The target was the protein with UniProt accession O13800.

Target sequence: MNQVTQFSGNSANLMLYWILKSYYSRFDRIMWIDTLGTFNPAALPLPCLEKTMLVRSFDAQGLKDAVDELESNLKSSEDQAYALCIDSFSNPIGLLMAQGNISFAHAFMMTLGRKCRILTRKFRLAVYLSTSLVYIKQLHLSKPALGNSWPFCLDHSYILEDQQHNKCLVHCNQSRKDLLGCSQLFLLLKGSFTHEYLTIDFYNGTPVSVSSKLHVSPSLYHSSTLNSPS

Starting nanobody, numbered sequentially along the chain: DVQLVESGGGLVQPGGSLRLSCAASGRTFSSYAVGWFRQAPGKEREFIGAISGSGGSTYYAVSEKGRFTISRDNSKNTLYLQMNSLRPEDTAVYYCAAKEYFTYVSYSDYDYWGQGTLVTVSS

Structure prediction before any mutation:
Amino acid sequence: MNQVTQFSGNSANLMLYWILKSYYSRFDRIMWIDTLGTFNPAALPLPCLEKTMLVRSFDAQGLKDAVDELESNLKSSEDQAYALCIDSFSNPIGLLMAQGNISFAHAFMMTLGRKCRILTRKFRLAVYLSTSLVYIKQLHLSKPALGNSWPFCLDHSYILEDQQHNKCLVHCNQSRKDLLGCSQLFLLLKGSFTHEYLTIDFYNGTPVSVSSKLHVSPSLYHSSTLNSPS
Amino acid sequence: DVQLVESGGGLVQPGGSLRLSCAASGRTFSSYAVGWFRQAPGKEREFIGAISGSGGSTYYAVSEKGRFTISRDNSKNTLYLQMNSLRPEDTAVYYCAAKEYFTYVSYSDYDYWGQGTLVTVSS
């Protein structure tokens, strides 16, 4: 199933690199939208880079233009499998909100998110987003940015909480029931703390494996290709 | 309906920098996505990158590994390619190209082409 998956936190972009490093052979084309100017081509194998189009978009209109360009490419190449990575989705939306018209910024964000989800249903497209966390002092917790309506645009949402010693805790923020059948779950090294958490171990900024209470399909863990997304 | 003229090519030492310009004339430049391509002797024409009509998004073939920056100035109807850390393998004829609708960028679908400018990187 082609889906929209969000990773939130300071290490979220490393999951995007890990996904592409692990599964680039499944895709014919890759679009990477870099909204922070931080894309690191050294994190990806050369065969992956050769099918990757880097887009640098530093505002919300640029992000929309990039998604519209992807839609045009999908229409002209309906038999090809695409991956879209956006690092980060929250930054250009946050800048738009800072311009003062929150209602407009919210409507813009929701329209764009719904478009991404519609495209994953119409075409062979997987979408991976990174977003920031927002600390809510009154509740003493962090949650994904972009507010309470944004999750309606997502199939999956994971929160990455950085730990000592290059470890990262992965919380399933959305689709708790879908974890049992999710084909997009990414695996990192061991450590367990609760029944709802995955532990990701990083080596030199690269996720290497994960242990979880959730069953881990051997084909996801040991394969450089994803199961069919249809 | 748009005419494109590249300039700024020439001889440069390895490790050097060069800025190419592409002057556009004709219809409204801001309605075109515009891009840079290059063709080395004996090689296929290679996409370098493009920029949307508004300038809000720049698109790069990642094989150049971030050494090149594309920008545009719609008030001057000009597209730019800033090339840094140049290498002998960057020697090629560089072309600017335009397509009428900014929402479609394909390696082969540009409608309007300049004549090219030669860049030679030699020690």

All structures and binding effects described here were computed, and none was measured.

## Step 1: Framework and CDR3

The binder edits V62I and S63Y in the framework, with Y104A in CDR3, were predicted to leave binding about the same. Neither this variant nor the starting nanobody could be placed reliably on the target, so there were no contacts to compare. The starting design remained the baseline.

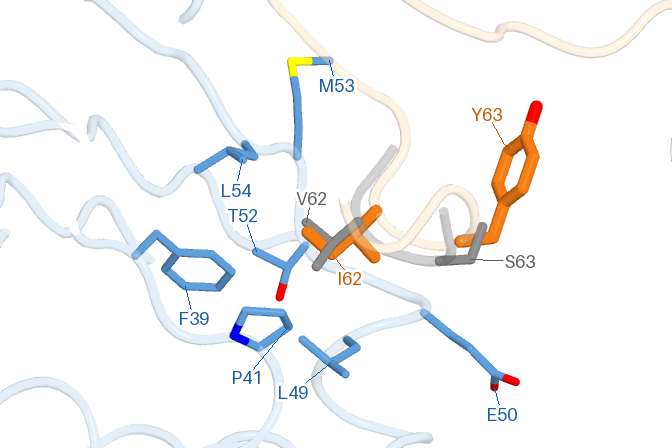
V62I and S63Y near target F39, L49, E50 and L54, with old side chains in gray, new ones in orange and target residues in blue. Each close-up shows one of several predicted models, with close polar atoms joined by dashes; the description keeps to bonds found in a majority of the models.

## Step 2: Neighbours in CDR3

T103R and Y104A were predicted to strengthen binding, and both entered the baseline. The binder now adopted a credible pose, although R103 and A104 only grazed target E69. Arginine may have suited that acidic neighbour, or removing the bulky tyrosine may have eased docking, but such faint contacts did not settle the cause.

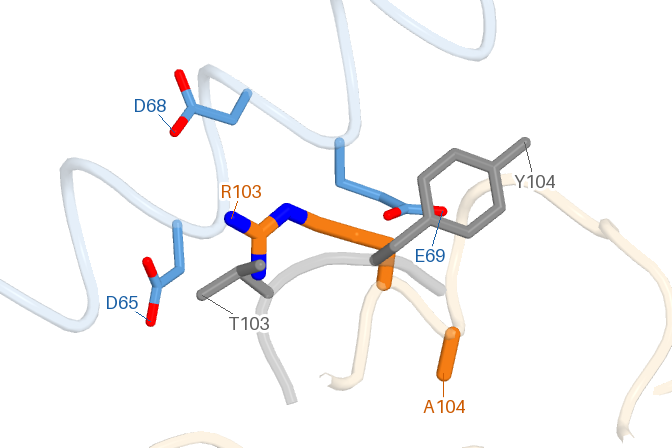
T103R and Y104A near target D65, D68 and E69, with the old binder overlaid on the new pose.

## Step 3: Phenylalanine at 106

R103T with S106F made no appreciable difference to predicted binding. Binder position 103 still brushed target E69, while position 106 exchanged a faint contact with E69 for packing against target M53. That hydrophobic contact brought no net gain, and the baseline stayed.

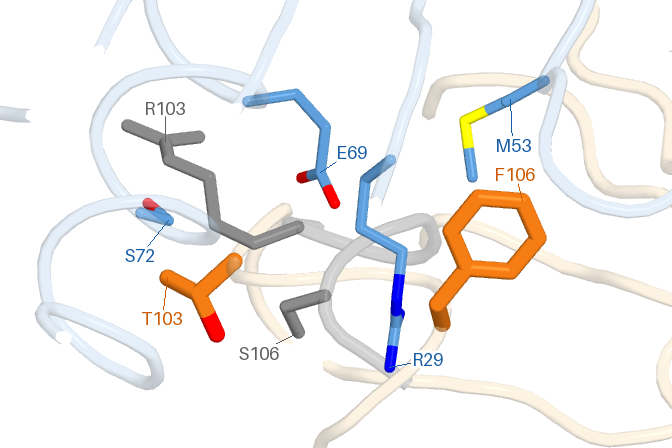
R103T and S106F near target R29, M53, E69 and S72, with the old binder overlaid on the new pose.

## Step 4: Positions 57 and 59

In CDR2, S57H and Y59I were predicted to weaken binding greatly. Binder S57 had hydrogen-bonded to the target's own S57, and binder Y59 had rested against target M53 and V55. Afterwards no reliable pose remained. Histidine may have been too large, or isoleucine a poor substitute for a flat ring on this strand. Neither edit was kept.

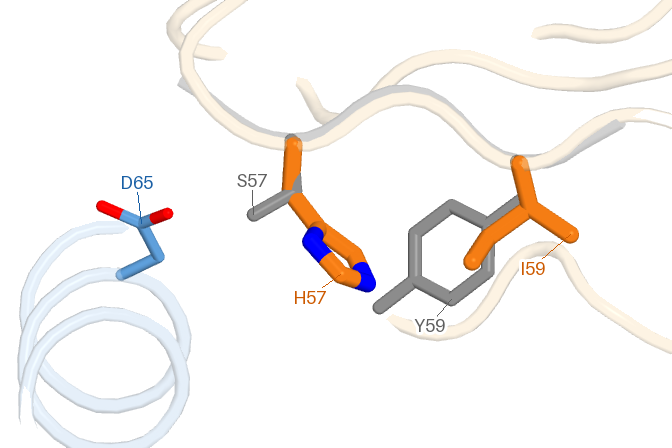
S57H and Y59I near target D65, with the old binder overlaid on the new pose.

## Step 5: Tryptophan at 106

Pairing R103T with S106W was predicted to strengthen binding, and this became the baseline. Binder T103 only skimmed target E69 and S72. Where S106 had hardly reached E69, however, W106 lay against target R29, M31, M53, N73 and Y82. This variant differed from that of step 3 only at position 106, suggesting that the larger indole covered surface that phenylalanine could not.

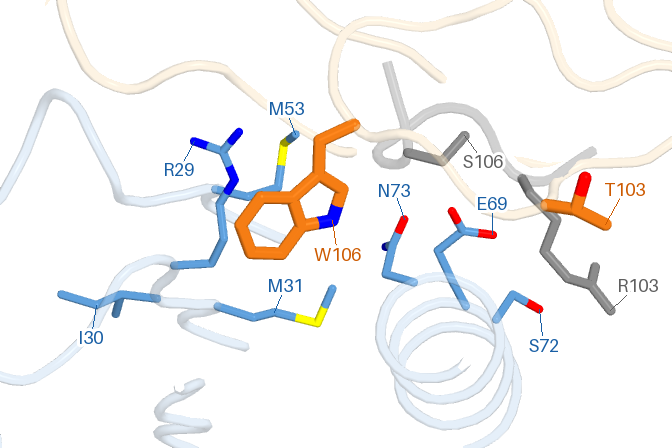
R103T and S106W near target R29, M31, M53, E69 and N73, with the old binder overlaid on the new pose.

## Step 6: CDR2 and position 106

Together, S52T, G53S, T58E and W106S were predicted to strengthen binding. Binder T58 had formed a backbone-to-backbone hydrogen bond with target R56. E58 kept it, added a salt bridge to the same arginine and packed against target F58. Binder positions 52 and 53 had no lasting contacts before or after, and position 106 lost its packing.

The new charge pair was the likeliest reason that the design improved even without the tryptophan, although it was not tested alone. All four edits were carried forward.

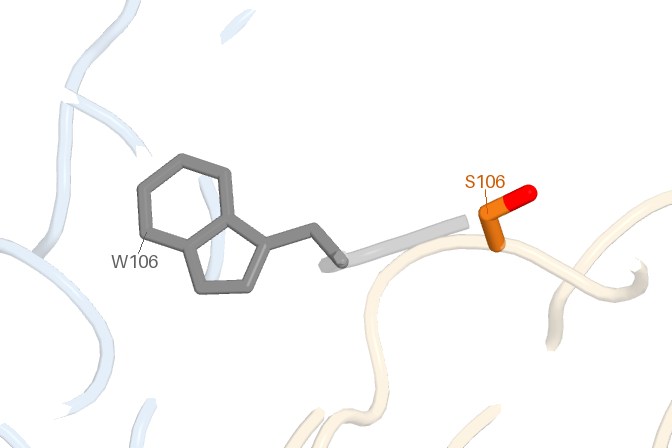
W106S, with the old binder overlaid on the new pose and no target residue near enough to draw.

## Step 7: Aliphatic residues at 58 and 59

E58I and Y59L were predicted to weaken binding severely. Binder E58 had paired with target R56, and Y59 had covered target M53, V55 and E69, whereas the variant had no dependable pose. Losing both the charge and the ring probably undermined the hold on this strand. The baseline was retained.

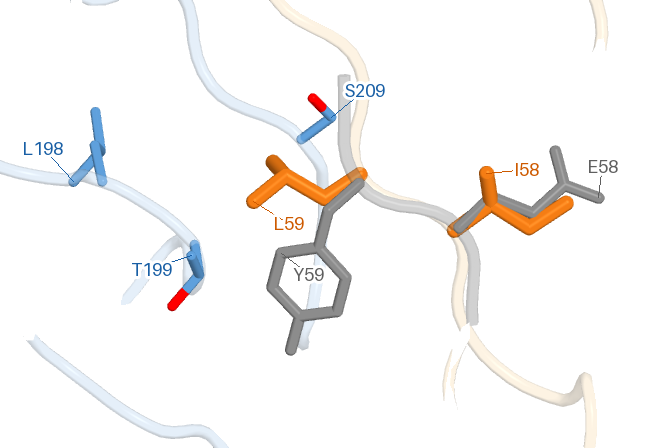
E58I and Y59L with target L198, T199 and S209, the old binder overlaid on the new pose.

## Step 8: Methionine at 105

Predicted binding was essentially unchanged by V105M in CDR3. Like valine, methionine touched target M53, and it added packing and a backbone hydrogen bond with target E69. The framework gained contacts too, but binder Y60 lost its packing against target R56. These shifts may have cancelled out, and the edit was dropped.

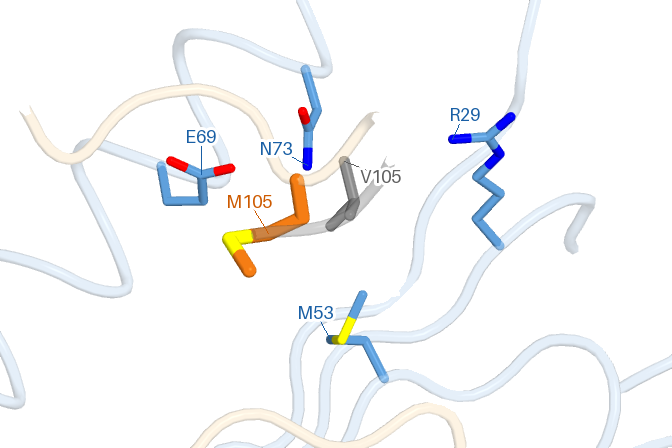
V105M near target R29, M53, E69 and N73.

## Step 9: Threonine at 57

S57T was predicted to neither strengthen nor weaken binding. Both side chains made only glancing contact with target V55, R56, S57 and G62, while contacts elsewhere were both gained and lost. The extra methyl group seemed tolerated but unhelpful, and the baseline kept serine.

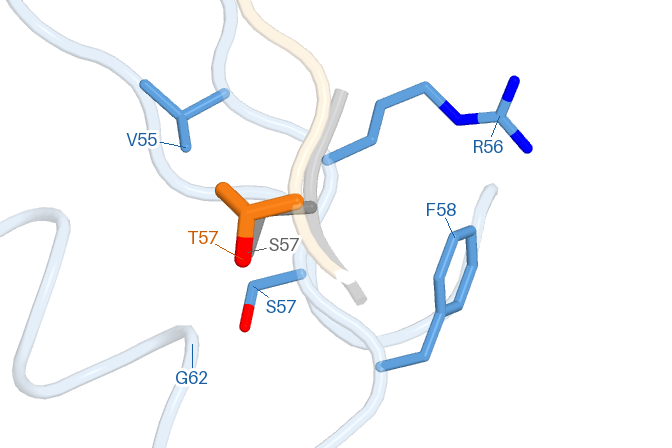
Binder S57T near target V55, R56, S57, F58 and G62.

## Step 10: Positions 56, 59 and 103

G56N, Y59F and T103R were predicted to strengthen binding slightly. Binder N56 preserved glycine's backbone hydrogen bond with target F58 and added a hydrogen bond to target D59. F59 kept the ring against target M53, V55 and E69 and also reached A66, while position 103 lost its faint touch on E69. The added CDR2 contacts may have supplied the small gain, and all three edits joined the baseline.

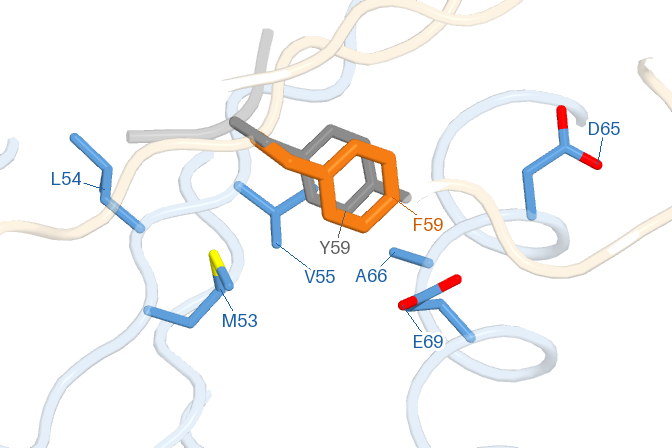
Y59F near target M53, V55, A66 and E69.

## Step 11: Arginine at 52 with four reversions

T52R, combined with S53G, N56G, F59Y and T103's restoration by R103T, was predicted to strengthen binding a little. Binder T52 had scarcely touched target D65, whereas the longer R52 packed against it. A positive side chain plausibly suited this aspartate, although no salt bridge appeared.

Binder position 56 gave up its hydrogen bonds and Y59 no longer reached target A66, but binder Y60 and S63 gained packing against target R56 and E50, respectively. No single edit could be credited, and the whole set became the baseline.

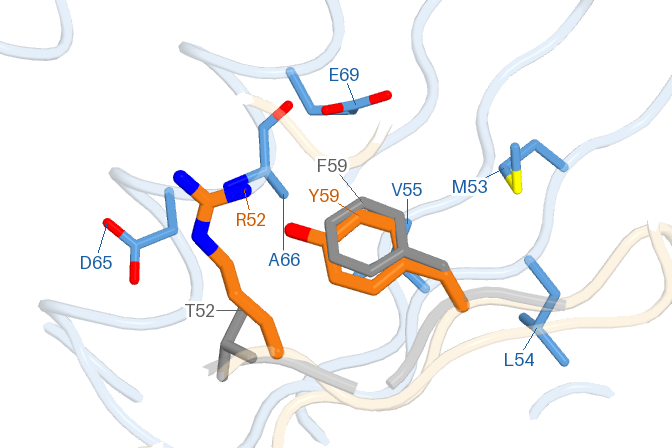
T52R and F59Y near target M53, V55, D65 and E69.

## Step 12: Positions 56, 59 and 103 revisited

On this baseline, G56N, Y59F and T103R were predicted to weaken binding and were discarded. N56 again bonded to target F58 and D59, F59 again reached target A66, and R103 only brushed target E69. However, binder R52 came away from target D65, binder F47 left target M53, and binder V62 lost its backbone hydrogen bond with target T52. Edits that had helped in step 10 apparently now cost more elsewhere than they gained locally.

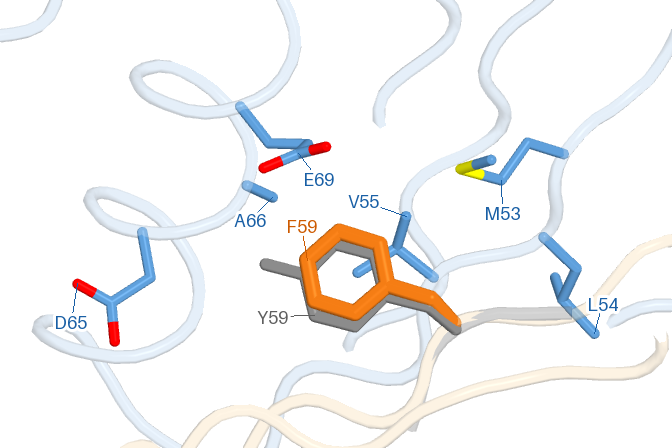
Y59F beside target M53, V55, D65, A66 and E69.

## Step 13: Positions 52, 58 and 62

R52S, E58T and V62F were predicted to weaken binding sharply. Binder S52 lost the contact with target D65, and T58 kept the backbone bond to target R56 without the salt bridge. In the framework, V62 had nestled among target F39, L49, T52 and L54. F62 reached target P41 but lost both packing and backbone bonding with T52, so its bulk may have compounded the loss of the two charges. The baseline stood.

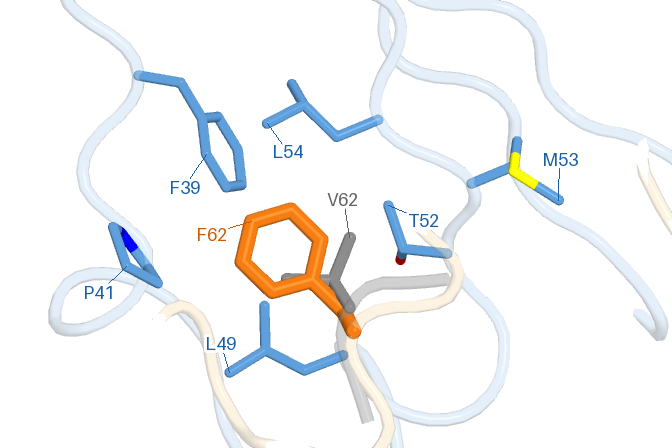
V62F among target F39, P41, L49, T52 and L54.

## Step 14: Positions 52, 58 and 61

With R52S, E58T and A61T, binding was predicted to weaken greatly. Framework position 61 made only marginal contact with target T52 and M53 as either residue. The likelier causes were the lost salt bridge to target R56 and the faded contact with target D65. A new salt bridge from binder K99 to target E69 did not make up the difference, and nothing was carried forward.

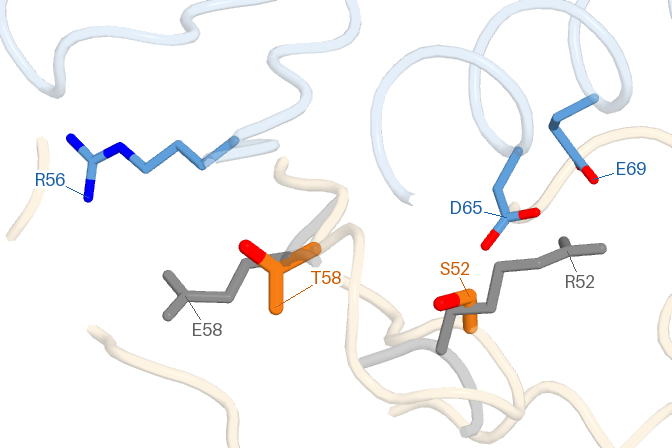
R52S and E58T near target R56, D65 and E69.

## Step 15: Positions 52, 58 and 106

R52S, E58T and S106L were predicted to weaken binding, though with some doubt. The packing against target D65 and the salt bridge to target R56 disappeared again. Binder L106 retained serine's backbone hydrogen bond to target E69 and added packing there, which may have softened the loss. The baseline did not change.

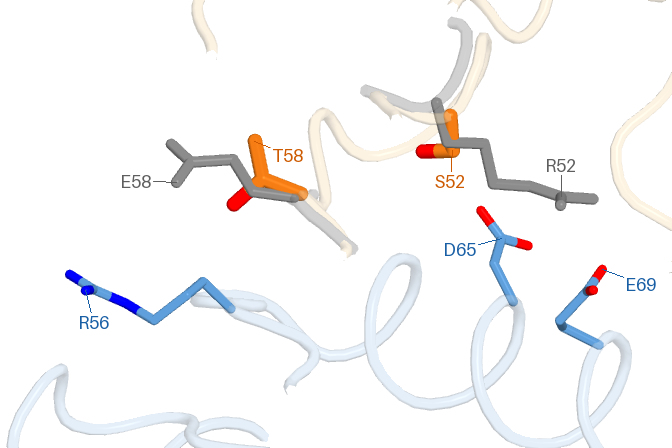
R52S and E58T beside target R56, D65 and E69.

## Step 16: Serine at 52, tyrosine at 58

R52S with E58Y was predicted to weaken binding by a wide margin, and neither edit was kept. Binder Y58 held the backbone bond to target R56 and leaned on target F58, but made no salt bridge. S52 lost target D65, and binder V105 and S106 lost their backbone bonds to target E69. Aromatic packing seemed unable to replace the two charged residues.

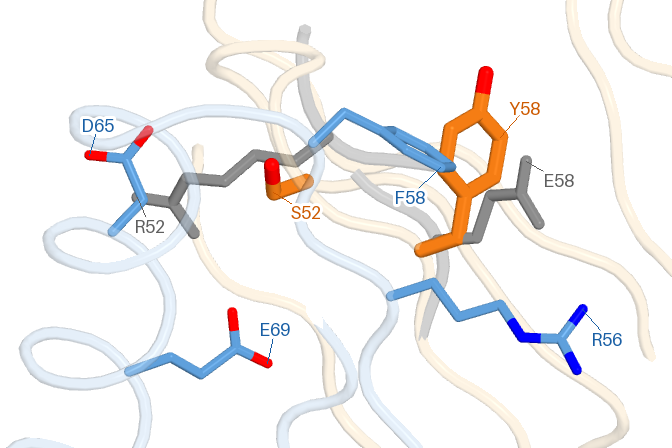
R52S and E58Y near target R56, F58, D65 and E69.

## The design and its interface

The best design came from step 11 and differed from the start by S52R, T58E and Y104A. Together these edits were predicted to strengthen binding greatly, with moderate confidence in the modelled interface.

Final sequence: DVQLVESGGGLVQPGGSLRLSCAASGRTFSSYAVGWFRQAPGKEREFIGAIRGSGGSEYYAVSEKGRFTISRDNSKNTLYLQMNSLRPEDTAVYYCAAKEYFTAVSYSDYDYWGQGTLVTVSS

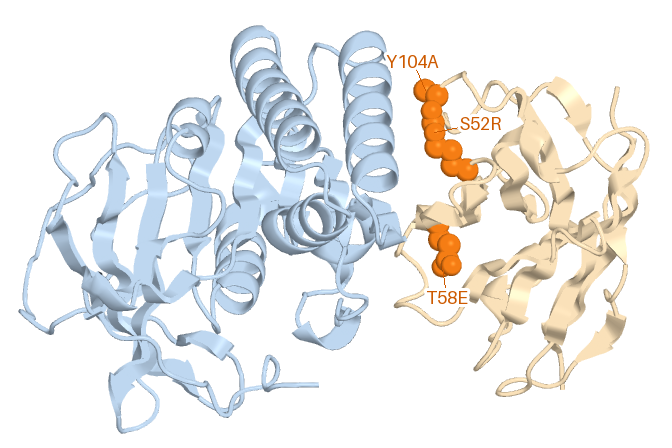
The whole complex, with the target in pale blue, the binder in pale orange and side chains that differ from the start as orange spheres.

The predictions favored a binder whose CDR2 and adjoining framework ran along a target strand, with binder E58, Y60 and V62 making backbone hydrogen bonds to target R56, L54 and T52. Binder F47 and Y107 packed against target M53, and the backbone of CDR3 residues 105 and 106 held target E69. Every improved design carried the small A104, while tryptophan at 106 helped in one setting but was dispensable.

For side chains, the predictions favored an acid at binder position 58 facing target R56, arginine at 52 against target D65, and an aromatic ring at 59 over target M53 and V55. A small hydroxyl residue suited position 57, and a compact hydrophobic one suited 62. They argued against removing the charges at 52 and 58 together, making 59 aliphatic and perhaps placing a large ring at 62, though each warning rested on edits made in combination.